# Nanobody design review: a LacI family transcriptional regulator from Burkholderiales

Target sequence: MSEMFNPPHPGETLREDVLPSLGLQVGEVADQLGVSRVTFSRVLNGRAGISPEMALRLEKWLGEERGGSAAAWLAQQAAYDLWQARKASKGRIARVKRLKTAVNGEGLALTM

Starting nanobody, numbered sequentially rather than by an antibody scheme: QVQLVESGGGLVQAGGSLRLSCAASGFTLINEWRHWYRQAPGKEREWVAAIRWSGDKTHYADSVKGRFTISRDNAKNTVYLQMNSLKPEDTAVYYCNVALGAVPFSADSYWGQGTQVTVSA

Backbone model:
Amino acid sequence: MSEMFNPPHPGETLREDVLPSLGLQVGEVADQLGVSRVTFSRVLNGRAGISPEMALRLEKWLGEERGGSAAAWLAQQAAYDLWQARKASKGRIARVKRLKTAVNGEGLALTM
Amino acid sequence: QVQLVESGGGLVQAGGSLRLSCAASGFTLINEWRHWYRQAPGKEREWVAAIRWSGDKTHYADSVKGRFTISRDNAKNTVYLQMNSLKPEDTAVYYCNVALGAVPFSADSYWGQGTQVTVSA
Repeated sequence: MSEMFNPPHPGETLREDVLPSLGLQVGEVADQLGVSRVTFSRVLNGRAGISPEMALRLEKWLGEERGGSAAAWLAQQAAYDLWQARKASKGRIARVKRLKTAVNGEGLALTM
Repeated sequence: QVQLVESGGGLVQAGGSLRLSCAASGFTLINEWRHWYRQAPGKEREWVAAIRWSGDKTHYADSVKGRFTISRDNAKNTVYLQMNSLKPEDTAVYYCNVALGAVPFSADSYWGQGTQVTVSA
């Protein structure tokens, strides 16, 4: 399955979708999440990623009724990071050799 | 539970147009994106287009840019895919997806059953 082209940073999701729907200021949200305004602002502006701890804070903050599991936030962050990495490292990845194994004549079953 | 029903598929000649619809029922999650994916026979499912629930941001695969337009009608809880200048390689089952953010396989995502689009030469 191919992935969405140029997926947004998860901070955009928070800034453009989540916060407007709640009617809260950045400072209020940071306080409720238990993080500094600077820490939260960096996530909102795409200057920092969603860490596993931030994902857990968001999950608890939003609650079951609103969705947004920690796994979902981390998956969104991973999709963004992978897209960016594919762009930035295309030449370096092209140099990776195909797997070679000494077992071509000996059979794979030796390891079982 | 969220249910998604695609419609509007069919047989069309190359160069023609079709408009797909995806009607949603049930509750929707916050931060949802609506996606179209497609799967041609013998190939992996391929992402096509996405729209944010607010309607301000759209994304397209390079293979469909300029030919396909994703849009939505929030009052009808429906997402559309306008497909113009269709080519035989656009032949596929088209799937609607609703997901948190841009990630269709998150715990907060849902899929429709698909609608067949066939483009004859």

All structures and binding changes described here are computed predictions, not measurements.

## The CDRs against the target's helices

The first candidate, K57M with V103I, ranks lower for predicted binding than the baseline, meaning the best design so far and here the starting nanobody. In the baseline, K57 in CDR2 forms a salt bridge with target E12, and V103 in CDR3 rests against target A75. The candidate has no reliable modelled pose. Methionine cannot keep the salt bridge, a plausible cost, but the two replacements are not separated.

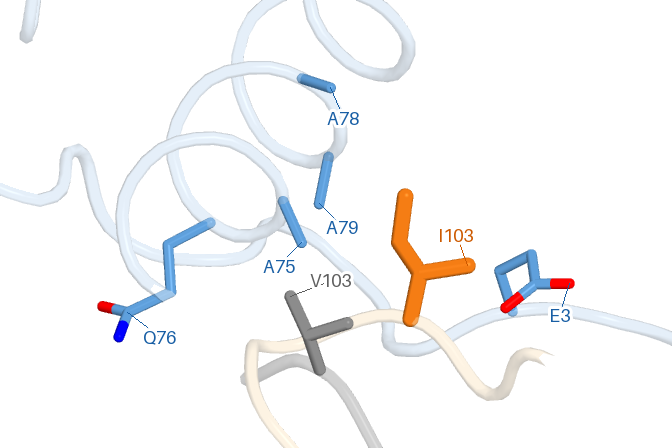
V103I near target E3, A75 and Q76, with the old side chain in gray, the new one in orange and target residues in blue. Only one of the repeated predictions is pictured each time, with dashes for its possible hydrogen bonds; the text counts only contacts that most of the models share.

The CDR2 candidate A50D with R52D behaves in the prediction as a severely compromised binder. Binder A50 lies against target M4, while R52 forms salt bridges with target E12, E16 and D17. No dependable pose emerges. One aspartate would face a greasy methionine and the other an acidic cluster, so either could be responsible.

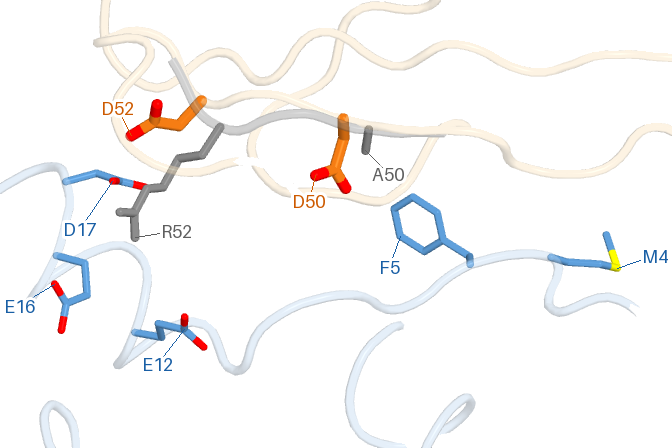
A50D and R52D with target M4, F5, E12, E16 and D17.

I30M, in CDR1, produces much weaker predicted binding. The isoleucine sits against target L62 and R66, whereas the methionine version cannot be placed with confidence. Both side chains are hydrophobic, which suggests that this site also needs the compact, branched shape of isoleucine.

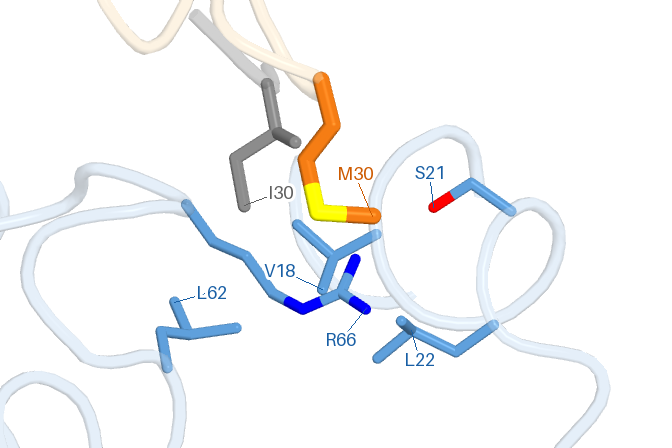
I30M among target V18, S21, L22, L62 and R66.

## CDR3 and the helix around target A72

With F105H, the nanobody is predicted to bind more tightly, and this candidate becomes the baseline. The CDR3 phenylalanine touches target M1, but the histidine lies against target A71 and A72. The smaller, more polar ring may suit that helix surface better. The gain comes even though binder R52 stops packing against target E16.

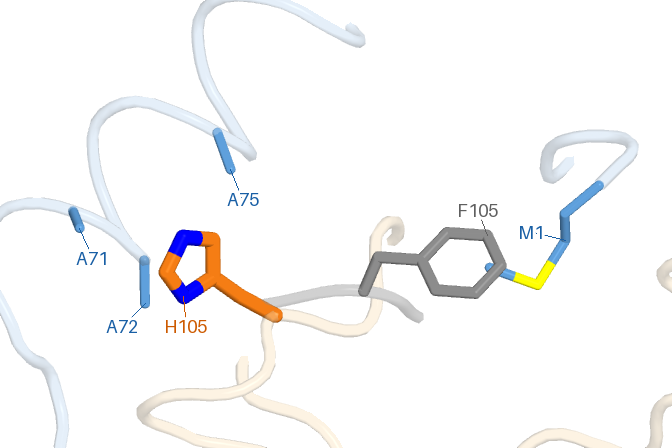
F105H with target M1, A71, A72 and A75.

For A102P with H105L, predicted affinity declines from the baseline. Binder A102 touches target M4 and P7 and makes a backbone hydrogen bond to target Q76. Proline still meets all three but loses the bond, perhaps because it has no backbone NH. L105 trades target A71 and A72 for A75, and binder H59 loses its bond to the backbone of target F5. Neither replacement is kept.

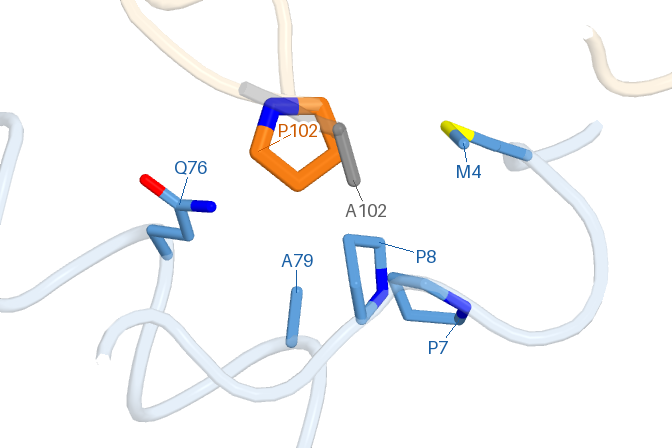
A102P beside target M4, P7, P8, Q76 and A79.

## The rim of the interface

According to the prediction, L29Y with W53L makes the binder better at holding the target, and both are carried forward. In CDR1, L29 only grazes target S21, whereas the tyrosine lies along target E65 and R66. Binder T28 and N31 gain hydrogen bonds to the backbone of target E65 and G67, although I30 leaves target L62. In CDR2, W53 has no persistent contact in this baseline, and leucine just brushes target D17. The contacts point to CDR1 as the likelier source of the gain.

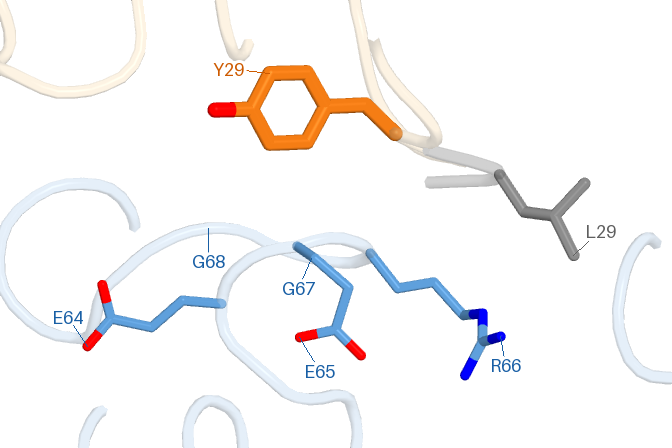
L29Y alongside target E64, E65, R66, G67 and G68.

Benchmarked against the baseline, the candidate combining D56K, S106L and A107G ranks higher for predicted binding, and all three are adopted. Position 56 in CDR2 makes no lasting contact before or after. In CDR3, positions 106 and 107 go from no stable contact to a faint touch on target A75. Elsewhere, binder I30, R52 and L53 gain packing against target S21, E12 and D17, respectively. Lysine may suit the acidic surface near CDR2, but the direct contacts explain little.

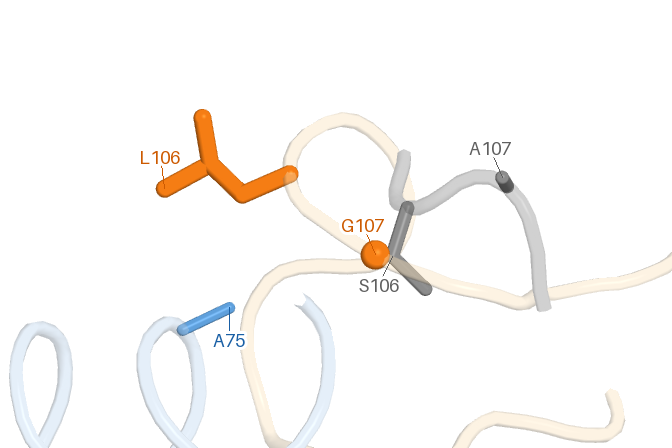
S106L and A107G near target A75.

The candidate with S54R, K57R and G101L is modelled as a poorer binder and is set aside. In CDR2, S54 hydrogen-bonds to target D17 through both backbone and side chain, and arginine replaces those bonds with packing against target D17 and S21. R57 keeps the salt bridge to target E12 and reaches target P8, while L101 in CDR3 presses on target Q76, which glycine only skims. The added packing may not repay the lost bonds. Binder D108 also comes close to the like-charged target E64.

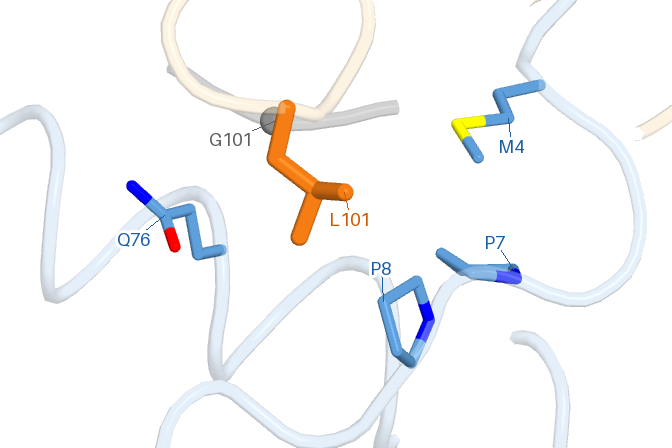
G101L with target M4, P7, P8 and Q76.

R52S with V103G produces tighter predicted binding, and the pair enters the baseline. Serine gives up the arginine's salt bridges to target E12 and D17, retaining only a light touch on D17. Glycine gives up the valine's contact with target E3. Meanwhile, binder K57 adds a salt bridge to target E16, and H59 packs against target N6 and bonds to its backbone. Smaller side chains may let these neighbours settle. Arginine is evidently dispensable at 52 in this context, so the earlier A50D and R52D result may owe more to added negative charge than to lost bridges.

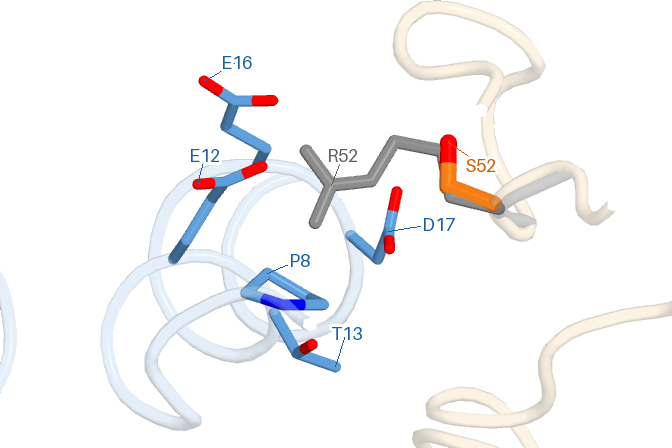
R52S with target P8, E12, T13, E16 and D17.

## CDR1 and the turn at target G67

With Y29S, the nanobody is expected to bind more loosely, so tyrosine stays. Serine hydrogen-bonds to the backbone of target R66 but cannot reproduce the ring's packing along target E65 and R66. Binder T28 and W33 also lose their bonds to target E65 and T13. This single replacement supports a role for the ring in seating CDR1.

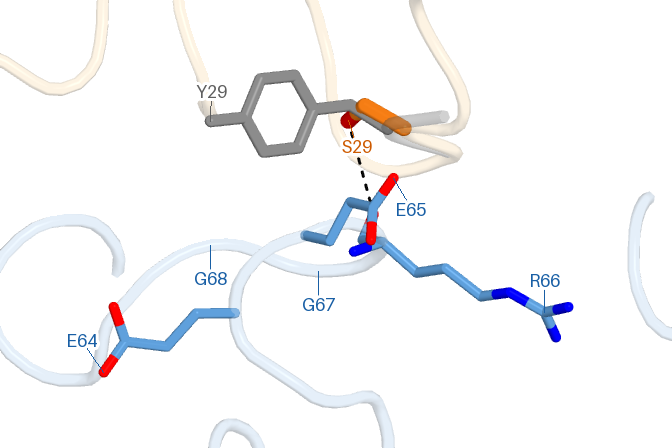
Y29S alongside target E64, E65, R66, G67 and G68.

Predicted affinity for I30D with L53H falls far below the baseline. Binder I30 now nestles against target V18, L22 and R66, with a backbone-to-backbone bond to R66, and binder L53 rests on target D17. The candidate yields no trustworthy pose. A charge in the hydrophobic site at 30 is the likely problem, given its sensitivity even to methionine, though L53H may contribute.

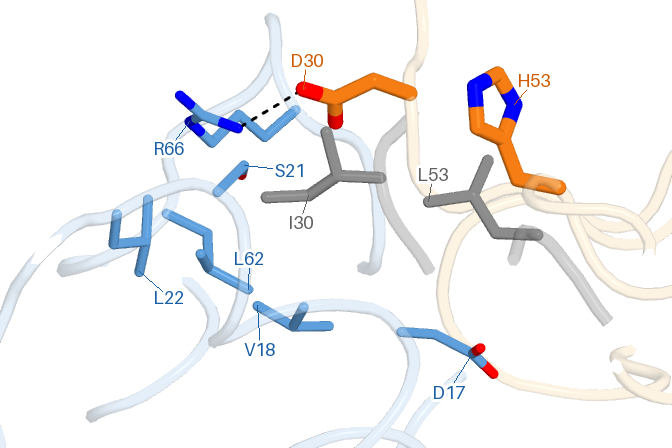
I30D and L53H with target D17, V18, S21, L22, L62 and R66.

The prediction has N31Y with L53K making the binder worse at holding the target. Binder N31 bonds to the backbone of target G67 and packs against target G67 and W73. Tyrosine keeps that packing, extends to target T13 and V18, and bonds instead to the target's G68 backbone and W73. K53 touches target D17 as leucine does, without a salt bridge. Binder Y29, W33 and A102 lose contacts with target E65, T13 and M4, so the larger ring may gain its contacts at its neighbours' expense.

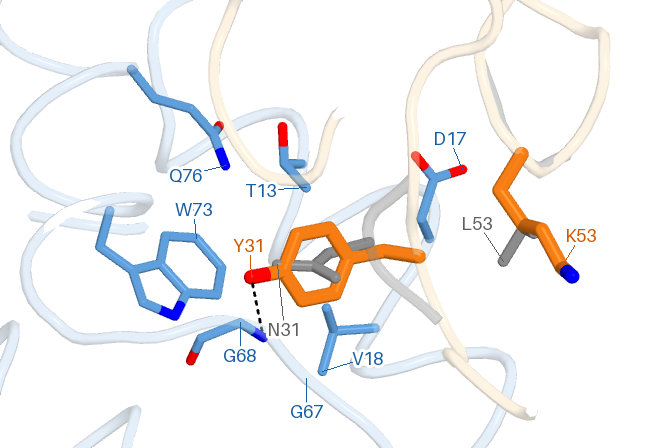
N31Y and L53K with target T13, D17, V18, G67, G68, W73 and Q76.

## Binder position 100 and the surrounding loops

Against the baseline, the candidate with W33G, L53I and L100Y ranks far lower for predicted binding. W33 in CDR1 covers target M4 and P8 and hydrogen-bonds to target T13. Binder L53 meets target D17, while L100 in CDR3 only skims target G67, G68, A72 and Q76. The model finds no convincing pose. Removing the tryptophan is the most obvious loss, but it is not tested alone.

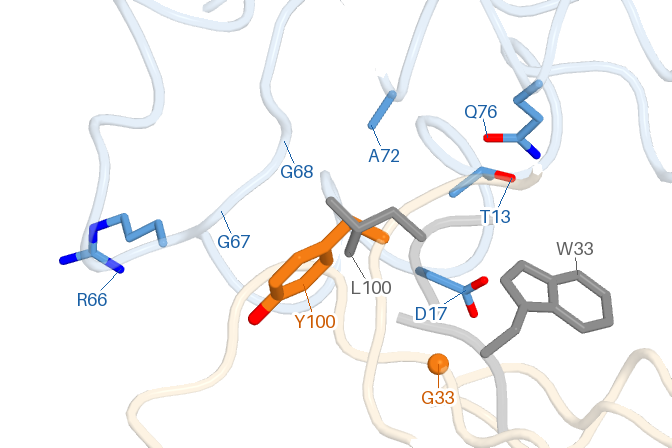
W33G and L100Y with target T13, D17, R66, G67, G68, A72 and Q76.

The combination of H35D, K56N and L100I behaves as a much poorer binder in the model. H35 in CDR1 lies against target M4, and aspartate loses that contact. Position 56 grazes target E16 either way, and I100 brushes only target G67 and G68. Binder W33 loses target M4 and T13, while W33, A50 and H59 pick up target F5. The target's N-terminal segment appears to shift, possibly because a charge now sits beside the M4 site.

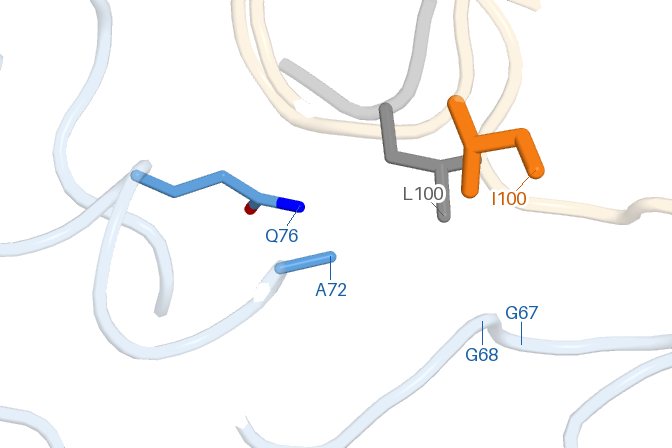
L100I near target G67, G68, A72 and Q76.

Together, N31D, A102L and D108S produce far weaker predicted binding. In the baseline, binder N31 holds target G67 and W73, A102 touches target M4, and D108 has only a marginal contact with target G68. The candidate's pose is too uncertain to interpret. Aspartate cannot donate the asparagine's side-chain hydrogen bond, and leucine may crowd position 102, but these remain untested explanations.

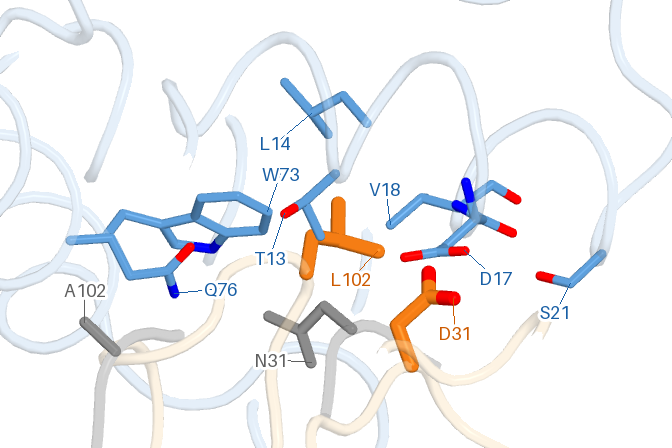
N31D and A102L, with the variant laid onto the baseline's pose, near target T13, D17, V18, W73 and Q76.

With N31H and L100S, the nanobody is predicted to bind much more loosely. H31 packs against target V18, G67 and W73 but lacks the asparagine's bond to the G67 backbone. S100 turns a glancing contact into packing on target G67 and a bond to the backbone of target G68. Binder Y29, I30 and W33 lose contacts with target E65, V18 and T13. As with N31Y, a ring at 31 may unsettle CDR1, although the serine's share is unknown.

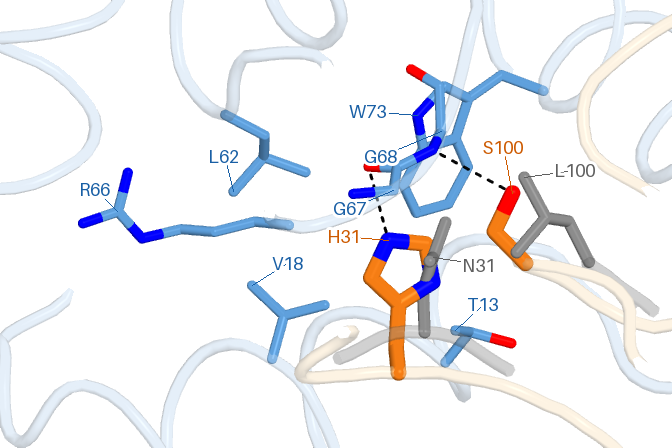
N31H and L100S with target T13, V18, R66, G67, G68 and W73.

For L100V alone, predicted affinity shows no real departure from the baseline, which keeps leucine. Valine lightly touches target G68 and A72, part of the surface that leucine skims. Binder D108 gains a bond to the backbone of target S69, and A102 loses target M4. This tolerance hints that the preceding losses owe more to the replacements accompanying position 100, though tyrosine and serine need not behave like valine.

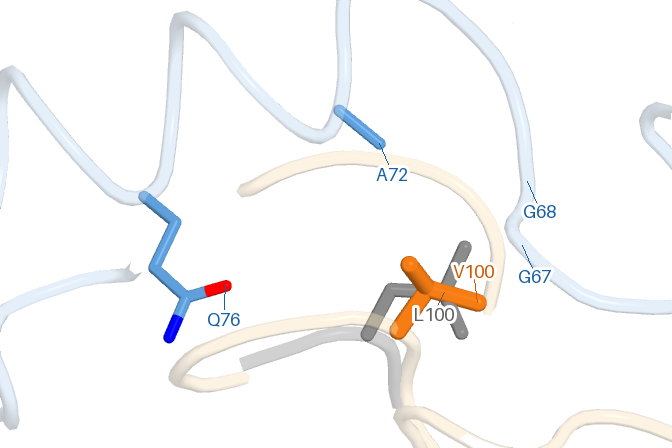
L100V near target G67, G68, A72 and Q76.

## Side chains facing target E12 to L22

According to the prediction, K57Y leaves the binder worse at holding the target. The lysine forms salt bridges with target E12 and E16, whereas tyrosine merely lies against E16. Binder K56 takes up a bridge to target E16, apparently without making up the loss, and W33 loses its bond to target T13. Together with the K57M candidate, this suggests that position 57 needs positive charge. The K57R candidate keeps the charge, and its decline may come from its other replacements.

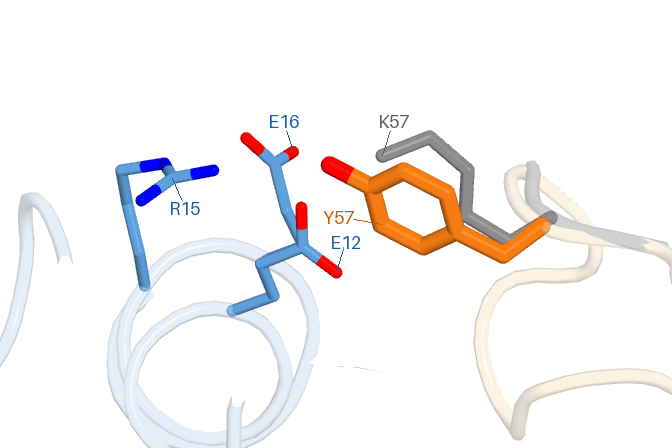
K57Y facing target E12, R15 and E16.

Compared with the baseline, I30N ranks far lower for predicted binding. Asparagine keeps the packing and backbone bond with target R66 and adds a hydrogen bond to target S21, but it abandons target V18 and L22. Binder W33 and A102 also lose target T13 and M4. A polar bond seems a poor exchange for this hydrophobic fit.

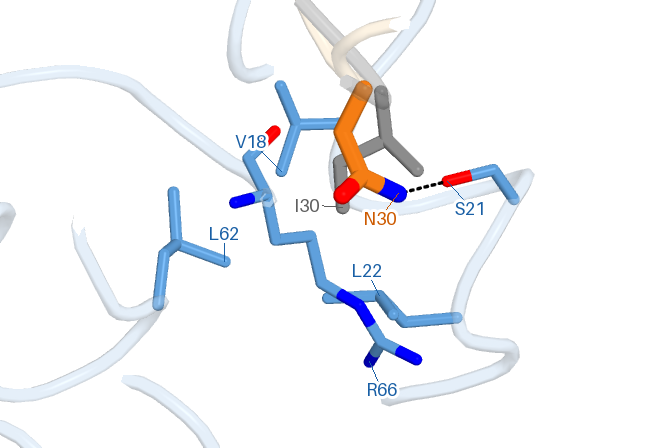
I30N among target V18, S21, L22, L62 and R66.

## What this target wants

The best design overall carries L29Y, R52S, W53L, D56K, V103G, F105H, S106L and A107G. Its predicted binding is far better than that of the starting nanobody, and its modelled interface is confident.

Final sequence: QVQLVESGGGLVQAGGSLRLSCAASGFTYINEWRHWYRQAPGKEREWVAAISLSGKKTHYADSVKGRFTISRDNAKNTVYLQMNSLKPEDTAVYYCNVALGAGPHLGDSYWGQGTQVTVSA

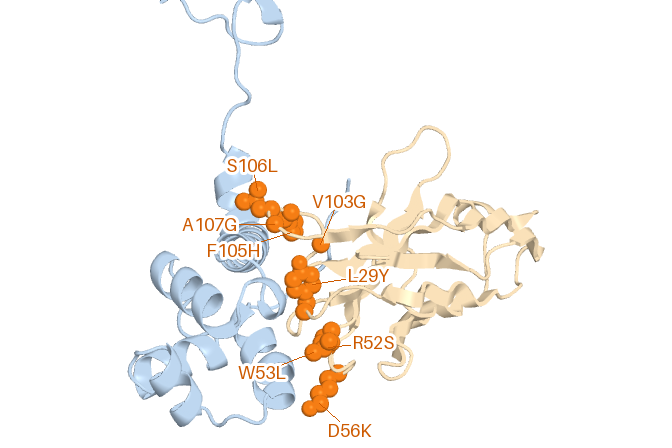
The whole final complex, with the target in pale blue, the binder in pale orange and side chains that differ from the start as orange spheres.

The predictions favor a closely fitted CDR1. Isoleucine at binder position 30, against target V18, L22 and R66, has the strongest support, since methionine and asparagine each cause a large predicted loss alone. Tyrosine suits position 29 along target E65 and R66. Asparagine at 31, bonded to target G67, and tryptophan at 33, against target M4, P8 and T13, look worth keeping, though both are only replaced in combinations.

The target's N-terminal segment, M1 to N6, is held by binder H35, Y37, E44, R45, W47, A50, H59, D62, A102, P104 and W111, largely through nonpolar packing and backbone hydrogen bonds. Most of these positions are never varied, so their importance is inferred from structure. At the target's acidic helix, the predictions favor lysine at 57 for E12 and E16 and a small hydrogen-bonding residue at 54 for D17, with serine sufficient at 52. In CDR3, histidine is preferred to phenylalanine at 105, and position 100 accepts leucine or valine.

The predictions argue against polar or unbranched replacements at 30, removal of the charge at 57 and, less directly, rings at 31 or aspartates beside target M4 and the acidic helix. They also caution against judging a side chain by its new contacts alone, since several candidates gain contacts locally while losing those of their neighbours.